The target is an FHA domain-containing protein from Actinomycetes, represented here by what may be a single domain of it: MVEPVSGLDEDVEATRVTLAPAPVLHLAFNTQRTVTAPSRVIIGRDPRDLGGRHPVAVVSPGRQLSRTHAAIEVNDAGQILVTALDTPNGVELLTAPPQWLTPDTPTVIPDGTKLLLGDVECVVTLT

The starting design is a 64-residue minibinder: PPNPESEREYYERQQEEFRRNNPELFREILRRSLERMLRRGGGRRRDEEDYEYFLELVRRYLPQ

Co-folded model of the target and the binder:
């Protein structure tokens, strides 16, 4: 007599994490109200999403912010990463001294860093 | 996908609304942008349409 063995895996009902806070970006532009966004965004005056990023359209009074200008995301370690796209006016960290970001290279920035994105300033915070 | 003309019209209205409601901030942004542009010594890689748009705003809205 052979005992039947059911190979059912009980992990189907694993404990769900349903109320853990997801990271939230706060983007305080000088040209509009602060934008609250999920943890992967694409910023521009008419941004085209090319990878599931949340579009953040920004008033650029002199049109020096490109249509698709920069990406911001939060990594698994909770760090803020800014990727300047290869645009005419670039992205500068308004630190002392200021630093230009290398295009297409993600850069970790501290919480509360101010960015210059063309003609628009943005303070980036994470909660 | 959204209608591109509809999105363009929305953006243009937001720009006009900003200028109308924030004339002093608008001029200060233009002034700071012009100063930064001059300090950088000119752009190798420019979007000429956006650059010409910016310069027309400077001519139209800044006192000098």

The site consists mainly of target loops, including the stretch from V59 to Q64, the charged pair R45 and D46, and the segment from D86 to G90, with L116 and E121 on strands. The binder presents three helices. Initially, its F18, F26 and I29 gather around target P61, its Y53 and F54 lie against target G62, and its D50 and R32 form salt bridges with target R45 and E121, respectively. All structures and binding outcomes described here are predicted, and none has been measured. Each candidate is compared with the parent sequence, meaning the best design up to that point, and mutations always refer to the binder.

Q15E, in the first helix, is computed to be favorable. The glutamine donates a hydrogen bond to the backbone of target S60, whereas the glutamate lies along target R63 and forms a salt bridge with it. Binder E12 also pairs with that arginine. Exchanging a neutral contact for charge complementarity probably explains the gain, and this candidate becomes the parent sequence.

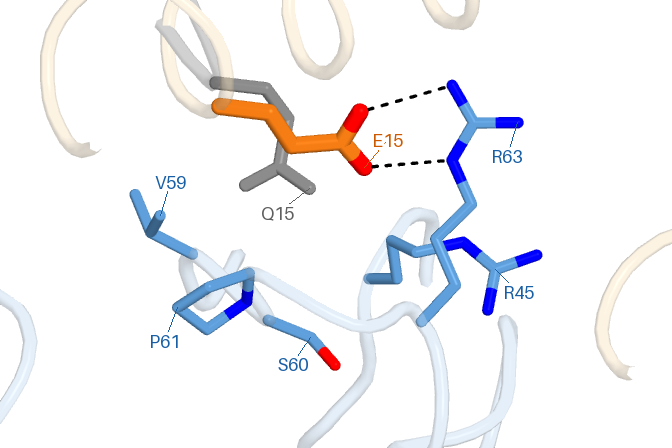
Q15E near target S60, P61 and R63, with the old side chain in gray, the new one in orange and target residues in blue. Dashes in these pictures mark polar contacts in a single prediction; a bond that most other predictions lack is treated as absent in the text.

The combination E15D, F18Y, L25V and F54A is computed to be strongly unfavorable, and no reliable binding pose emerges. In the parent, F18 covers target T31, V59 and P61, while F54 covers target G62 and Q64. Adding a hydroxyl to one ring and removing the other could disturb both patches, and aspartate shortens the reach toward target R63, but these effects cannot be separated.

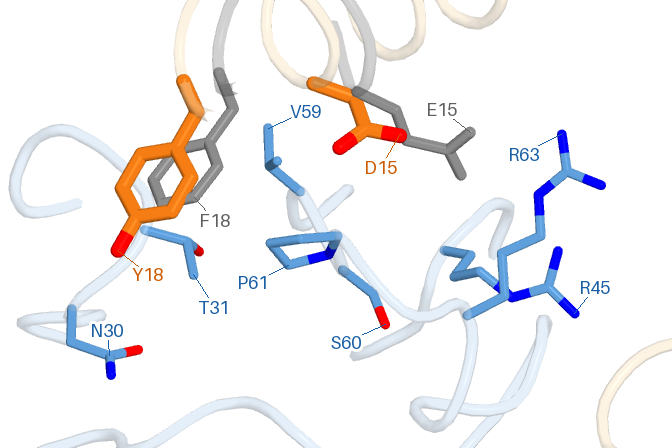
F18Y and E15D beside target T31, V59, P61 and R63.

Together, E7R, E15D, M37F and L38E are computed to be unfavorable. Binder R7 pairs with target D46 but approaches the like charge of target R48, F37 settles against target Q64, and position 38 still has no steady contact. The shorter D15 keeps the salt bridge to target R63 without lying along its side chain, and binder Y11 leaves target R45. Lost packing may outweigh the new contacts.

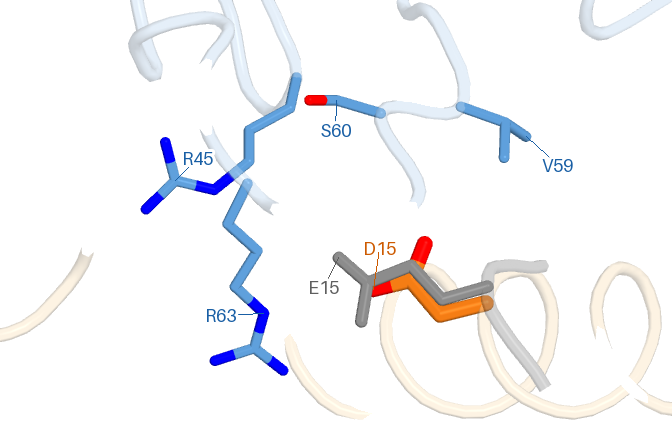
E15D with target R45, V59, S60 and R63.

A candidate carrying S7E's reverse substitution, E7S, along with R8E, S33Q and Y51D, is computed to be favorable. In the first helix, S7 replaces a like-charge encounter with target D46 by a hydrogen bond, and E8 removes a positive charge near target R63 and R67. Q33 in the second helix and D51 in the third both gain hydrogen bonds to target Q64, while binder Y11 gains one to target R67. Less repulsion and better polar pairing plausibly contribute, although no single mutation can be credited. All four are carried into the parent sequence.

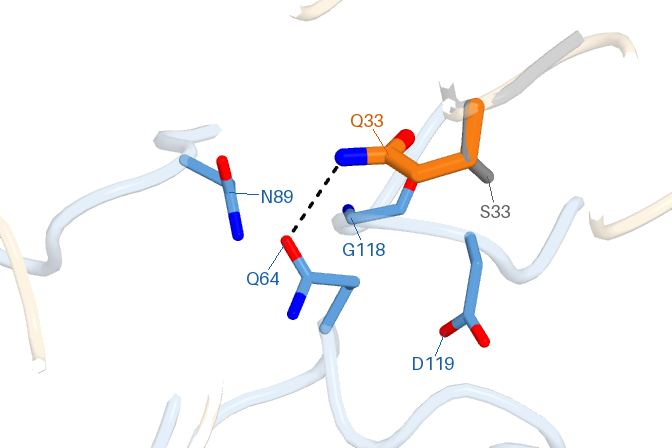
S33Q among target Q64, N89, G118 and D119.

The set E15R, F18L, D50N and D51Y is computed to be markedly unfavorable. Salt bridges from binder positions 15 and 50 to target R63 and R45 disappear, L18 no longer reaches target V59, and Y51 gives up the hydrogen bond to target Q64. Removing acids and adding an arginine probably suits this basic surface poorly.

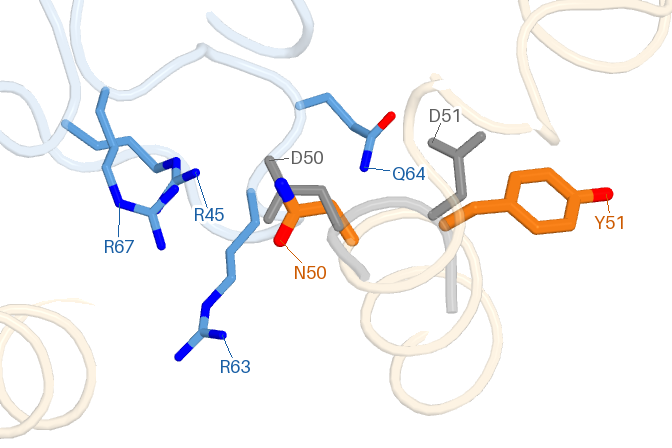
D50N and D51Y near target R45, R63, Q64 and R67.

On its own, E15M is computed to be unfavorable. Methionine makes contact with target V59, S60 and P61 but abandons the salt bridge to R63, and binder S7 and Y11 lose their hydrogen bonds to target D46 and R67. Nonpolar contact at this position apparently does not compensate for the missing charge.

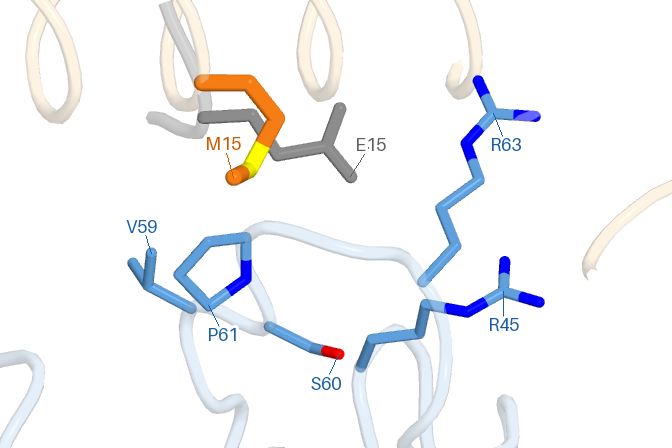
E15M beside target V59, S60, P61 and R63.

Y11R is computed to be neutral, so the parent is retained. The arginine stays against target R45 and D46 and adds a salt bridge to D46, while giving up the tyrosine's contacts with target R63 and R67. Binder S7 and E12 also lose their polar links, suggesting that gains and losses roughly cancel.

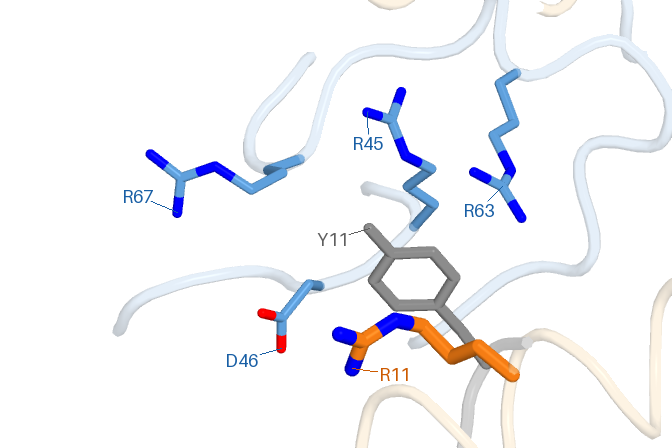
Y11R among target R45, D46, R63 and R67.

With L30K, R40L, R44K and D47G, the change is computed to be highly unfavorable, and the binder cannot be placed with confidence. In the parent, R40 and R44 donate hydrogen bonds to the target backbone from T87 to N89, whereas L30 and D47 only graze the target. Leucine has no side-chain donor and lysine offers fewer than arginine, which may weaken this attachment, though the other mutations could also matter.

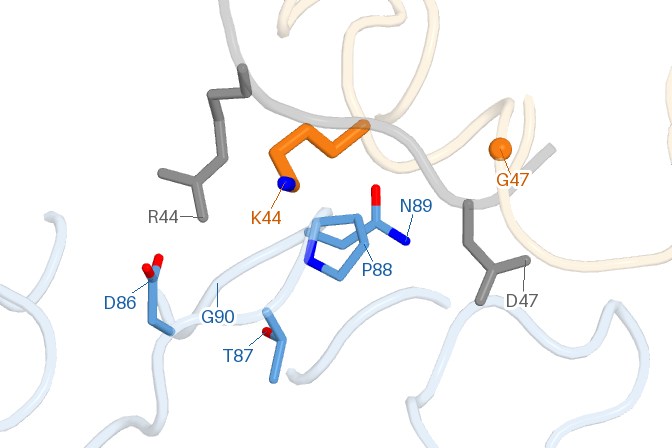
R44K and D47G near target D86 to G90, with the candidate superimposed on the parent's pose.

F54Q, in the third helix, is computed to be strongly unfavorable even as a lone mutation. Glutamine keeps the contact with target Q64 but loses G62, and binder I29 and Y11 slip from target P61 and R63. Because glycine has no side chain, it leaves backbone exposed for a flat ring to cover, a role that a flexible amide seems unable to fill.

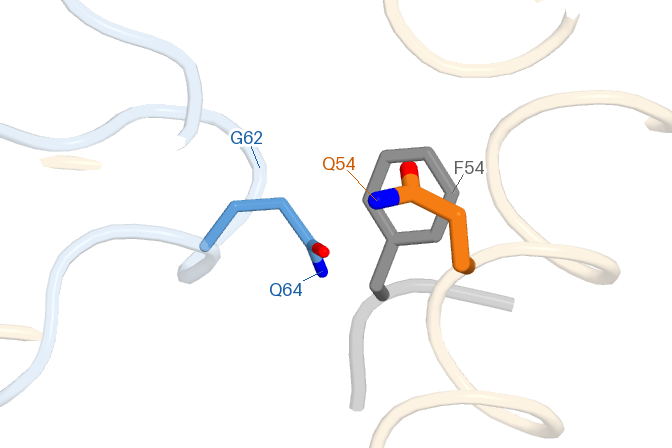
F54Q next to target G62 and Q64.

The group S7A, E8R, E12L and D50V is computed to be unfavorable. Alanine cannot keep the hydrogen bond to target D46, and L12 and V50 forfeit the salt bridges to target R63 and R45. V50 does touch target R63, while R8 finds no stable partner. Stripping acids from the face that meets these arginines is again a likely cost.

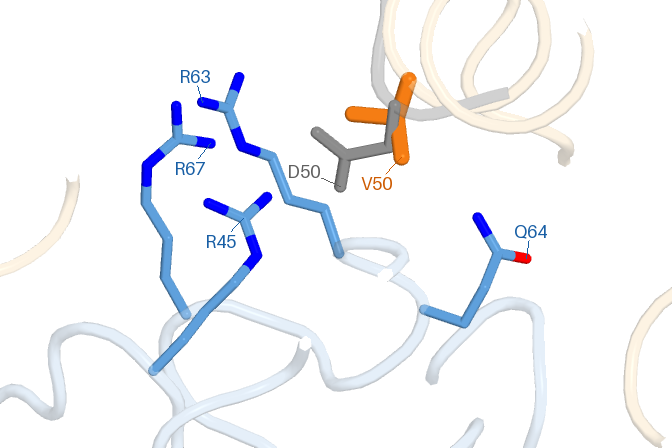
D50V with target R45, R63, Q64 and R67.

Combining E12Q, L30N, R46L and D50E is computed to be very unfavorable, leaving no dependable model of the complex. The mutations remove a charge facing target R63, the side chain that hydrogen-bonds to target P88 and N89, and a leucine near target G62, and they lengthen the acid facing target R45. Without a pose, the cause remains unresolved.

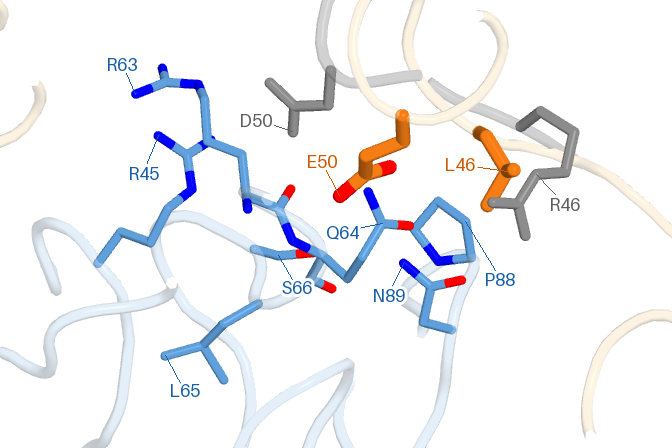
D50E and R46L near target R45, Q64, P88 and N89.

L25Q, in the second helix, is computed to be neutral and is not adopted. Leucine only brushes target N30, whereas glutamine hydrogen-bonds to its backbone, and binder I29 loses contact with target P61. A hydrogen bond at the rim may add little because water can satisfy the same groups.

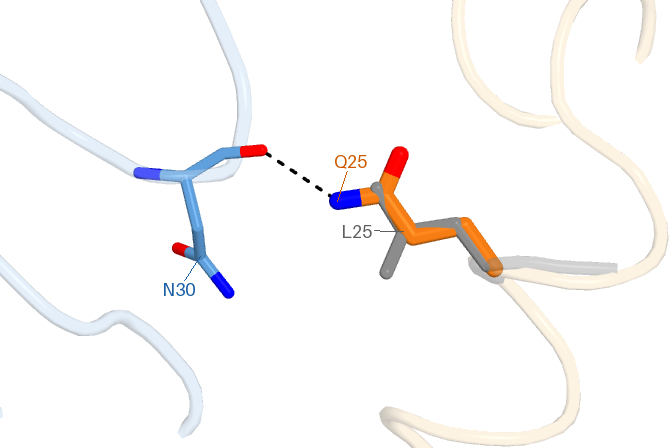
L25Q beside target N30.

The candidate with L25I, R40H, D50E and F54Y is computed to be strongly unfavorable. I25 has no lasting target contact, and H40 stays against target W100 but loses the backbone of N89. E50 keeps the salt bridge to target R45 without the backbone hydrogen bond to Q64. Y54 loses target G62, as glutamine does, hinting that an aromatic ring alone may not suffice there.

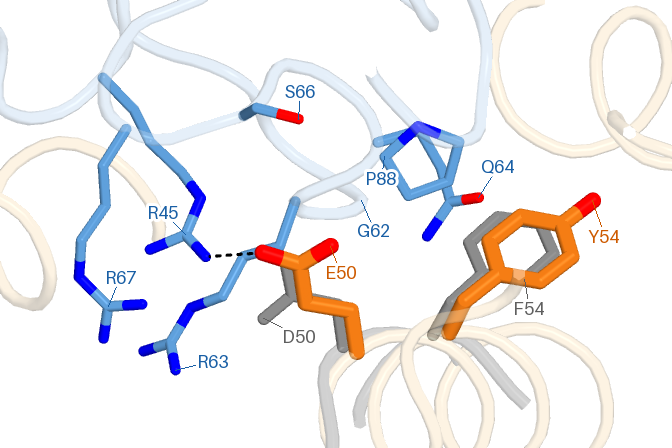
D50E and F54Y among target R45, G62, R63 and Q64.

E8R, F18W, D50E and F54L are jointly computed to be highly unfavorable. Locally, W18 preserves the phenylalanine's contacts and adds a hydrogen bond to the backbone of target T31, E50 preserves the aspartate's interactions, and R8 has no steady partner. However, L54 loses target G62, and binder I29 leaves target P61 and D119. The resemblance to F54Q points to position 54, without isolating it.

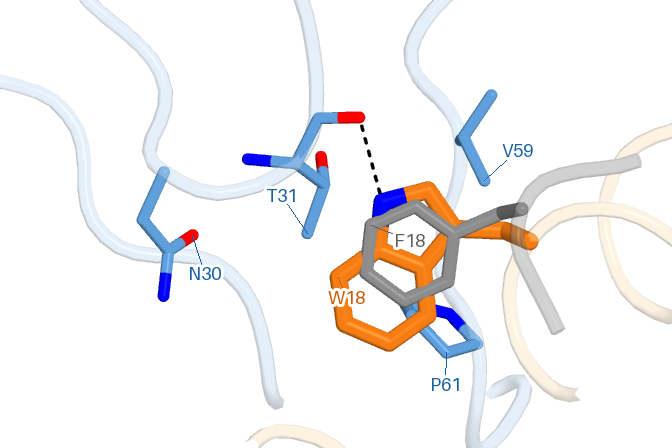
F18W with target N30, T31, V59 and P61.

R36N, in the second helix, is computed to make no appreciable difference, and the parent stands. The long arginine rests on target L116, which asparagine scarcely reaches. Binder Q33 gains a hydrogen bond to target N89, while D51 loses its bond to target Q64. The contact with L116 thus appears dispensable.

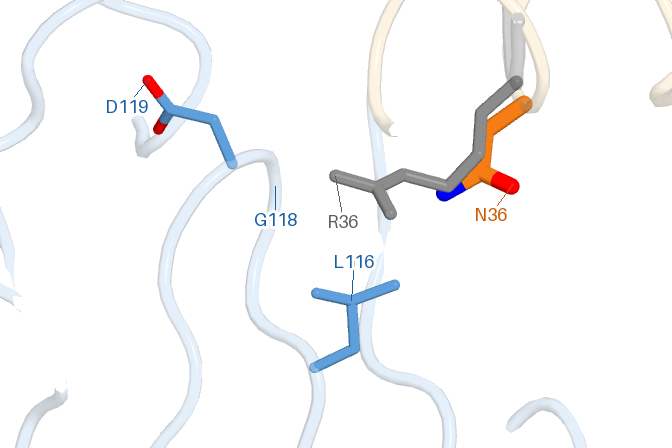
R36N near target L116, G118 and D119.

L25N is likewise computed to be neutral and is set aside. Asparagine, like leucine, only skims target N30, and nothing else shifts. Together with L25Q, this suggests a peripheral position that tolerates polar side chains.

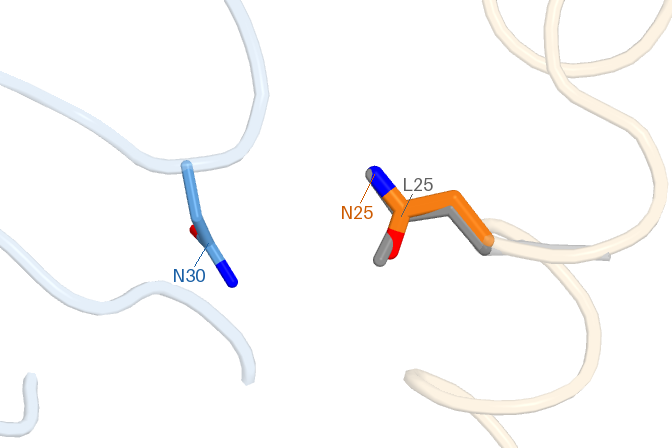
L25N next to target N30.

R46P, in the loop between the second and third helices, is computed to be neutral, so it is not carried forward. Proline loses the hydrogen bonds to target P88 and N89, but binder R44 gains bonds to target Q64 and N89, and binder R45 leans on target D86. The neighboring arginines seem able to compensate.

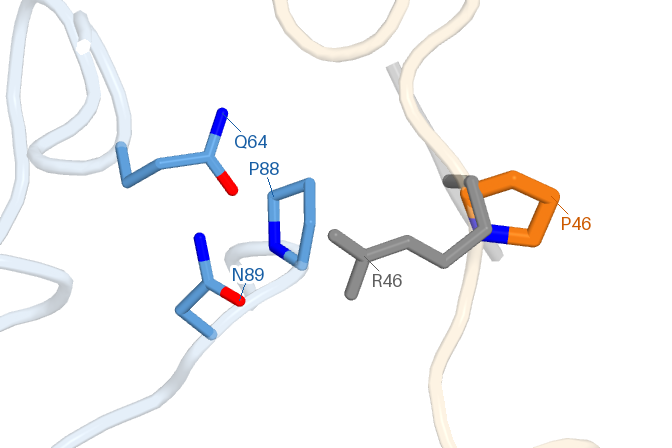
R46P near target Q64, P88 and N89.

Taken together, E8I, Q33M, R44Q and D50G are computed to be unfavorable. M33 remains against target Q64 and D119 without the hydrogen bond, and neither I8 nor Q44 holds a target contact. G50 keeps the backbone hydrogen bond to target Q64 but has no side chain to pair with target R45. Losing both this salt bridge and the hold of binder R44 on target T87 and P88 may account for the decline.

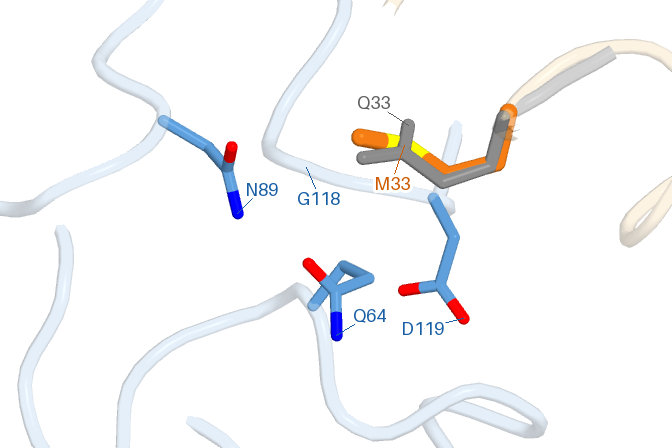
Q33M among target Q64, N89, G118 and D119.

Q33F is computed to leave binding essentially unchanged and is not kept. The ring spreads over target Q64, N89, G118 and D119, while the hydrogen bonds from binder positions 33 and 51 to Q64 are lost. Broader packing appears to substitute for polar pairing here.

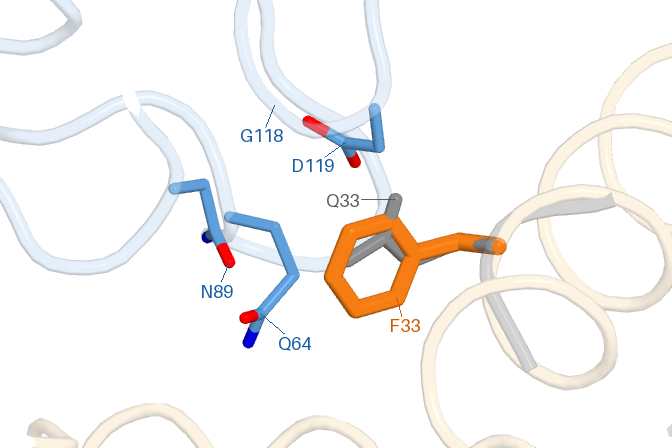
Q33F against target Q64, N89, G118 and D119.

The best design overall carries E7S, R8E, Q15E, S33Q and Y51D. It has a confidently predicted interface and is computed to be far more favorable than the starting design: PPNPESSEEYYERQEEEFRRNNPELFREILRRQLERMLRRGGGRRRDEEDDEYFLELVRRYLPQ

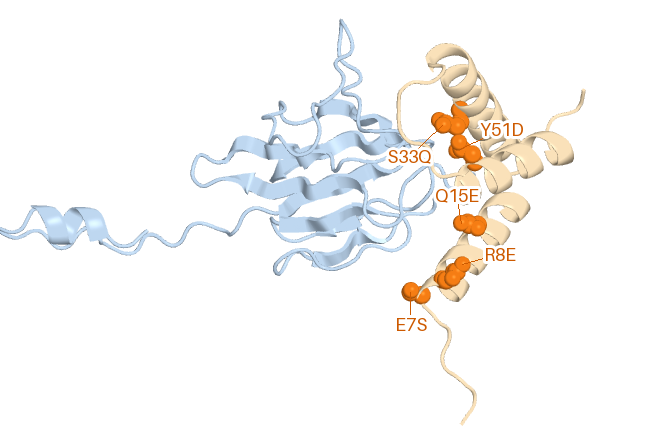
The final complex, with the target in pale blue, the binder in pale orange and the side chains that differ from the start as orange spheres.

For this target, the predictions favor nonpolar cover over the P61 and G62 loop, flanked by acids that meet the target's arginines. The clearest requirements are phenylalanine at binder position 54, over target G62, and glutamate at position 15, against target R63. Binder F18, F26, I29 and Y53 complete the cover, although their individual contributions are not isolated. Evidence from combined mutations also supports aspartate at binder position 50, facing target R45, and arginines at positions 40 and 44, donating hydrogen bonds to the target backbone from T87 to N89.

The models allow more freedom at binder positions 11, 25, 33, 36 and 46, where the single substitutions tested are neutral. They argue against replacing F54, removing the charge at position 15, or discarding several acids from the arginine-facing surface at once. More tentatively, they favor avoiding an acid at binder position 7, beside target D46, and a positive charge at position 8, near target R63 and R67.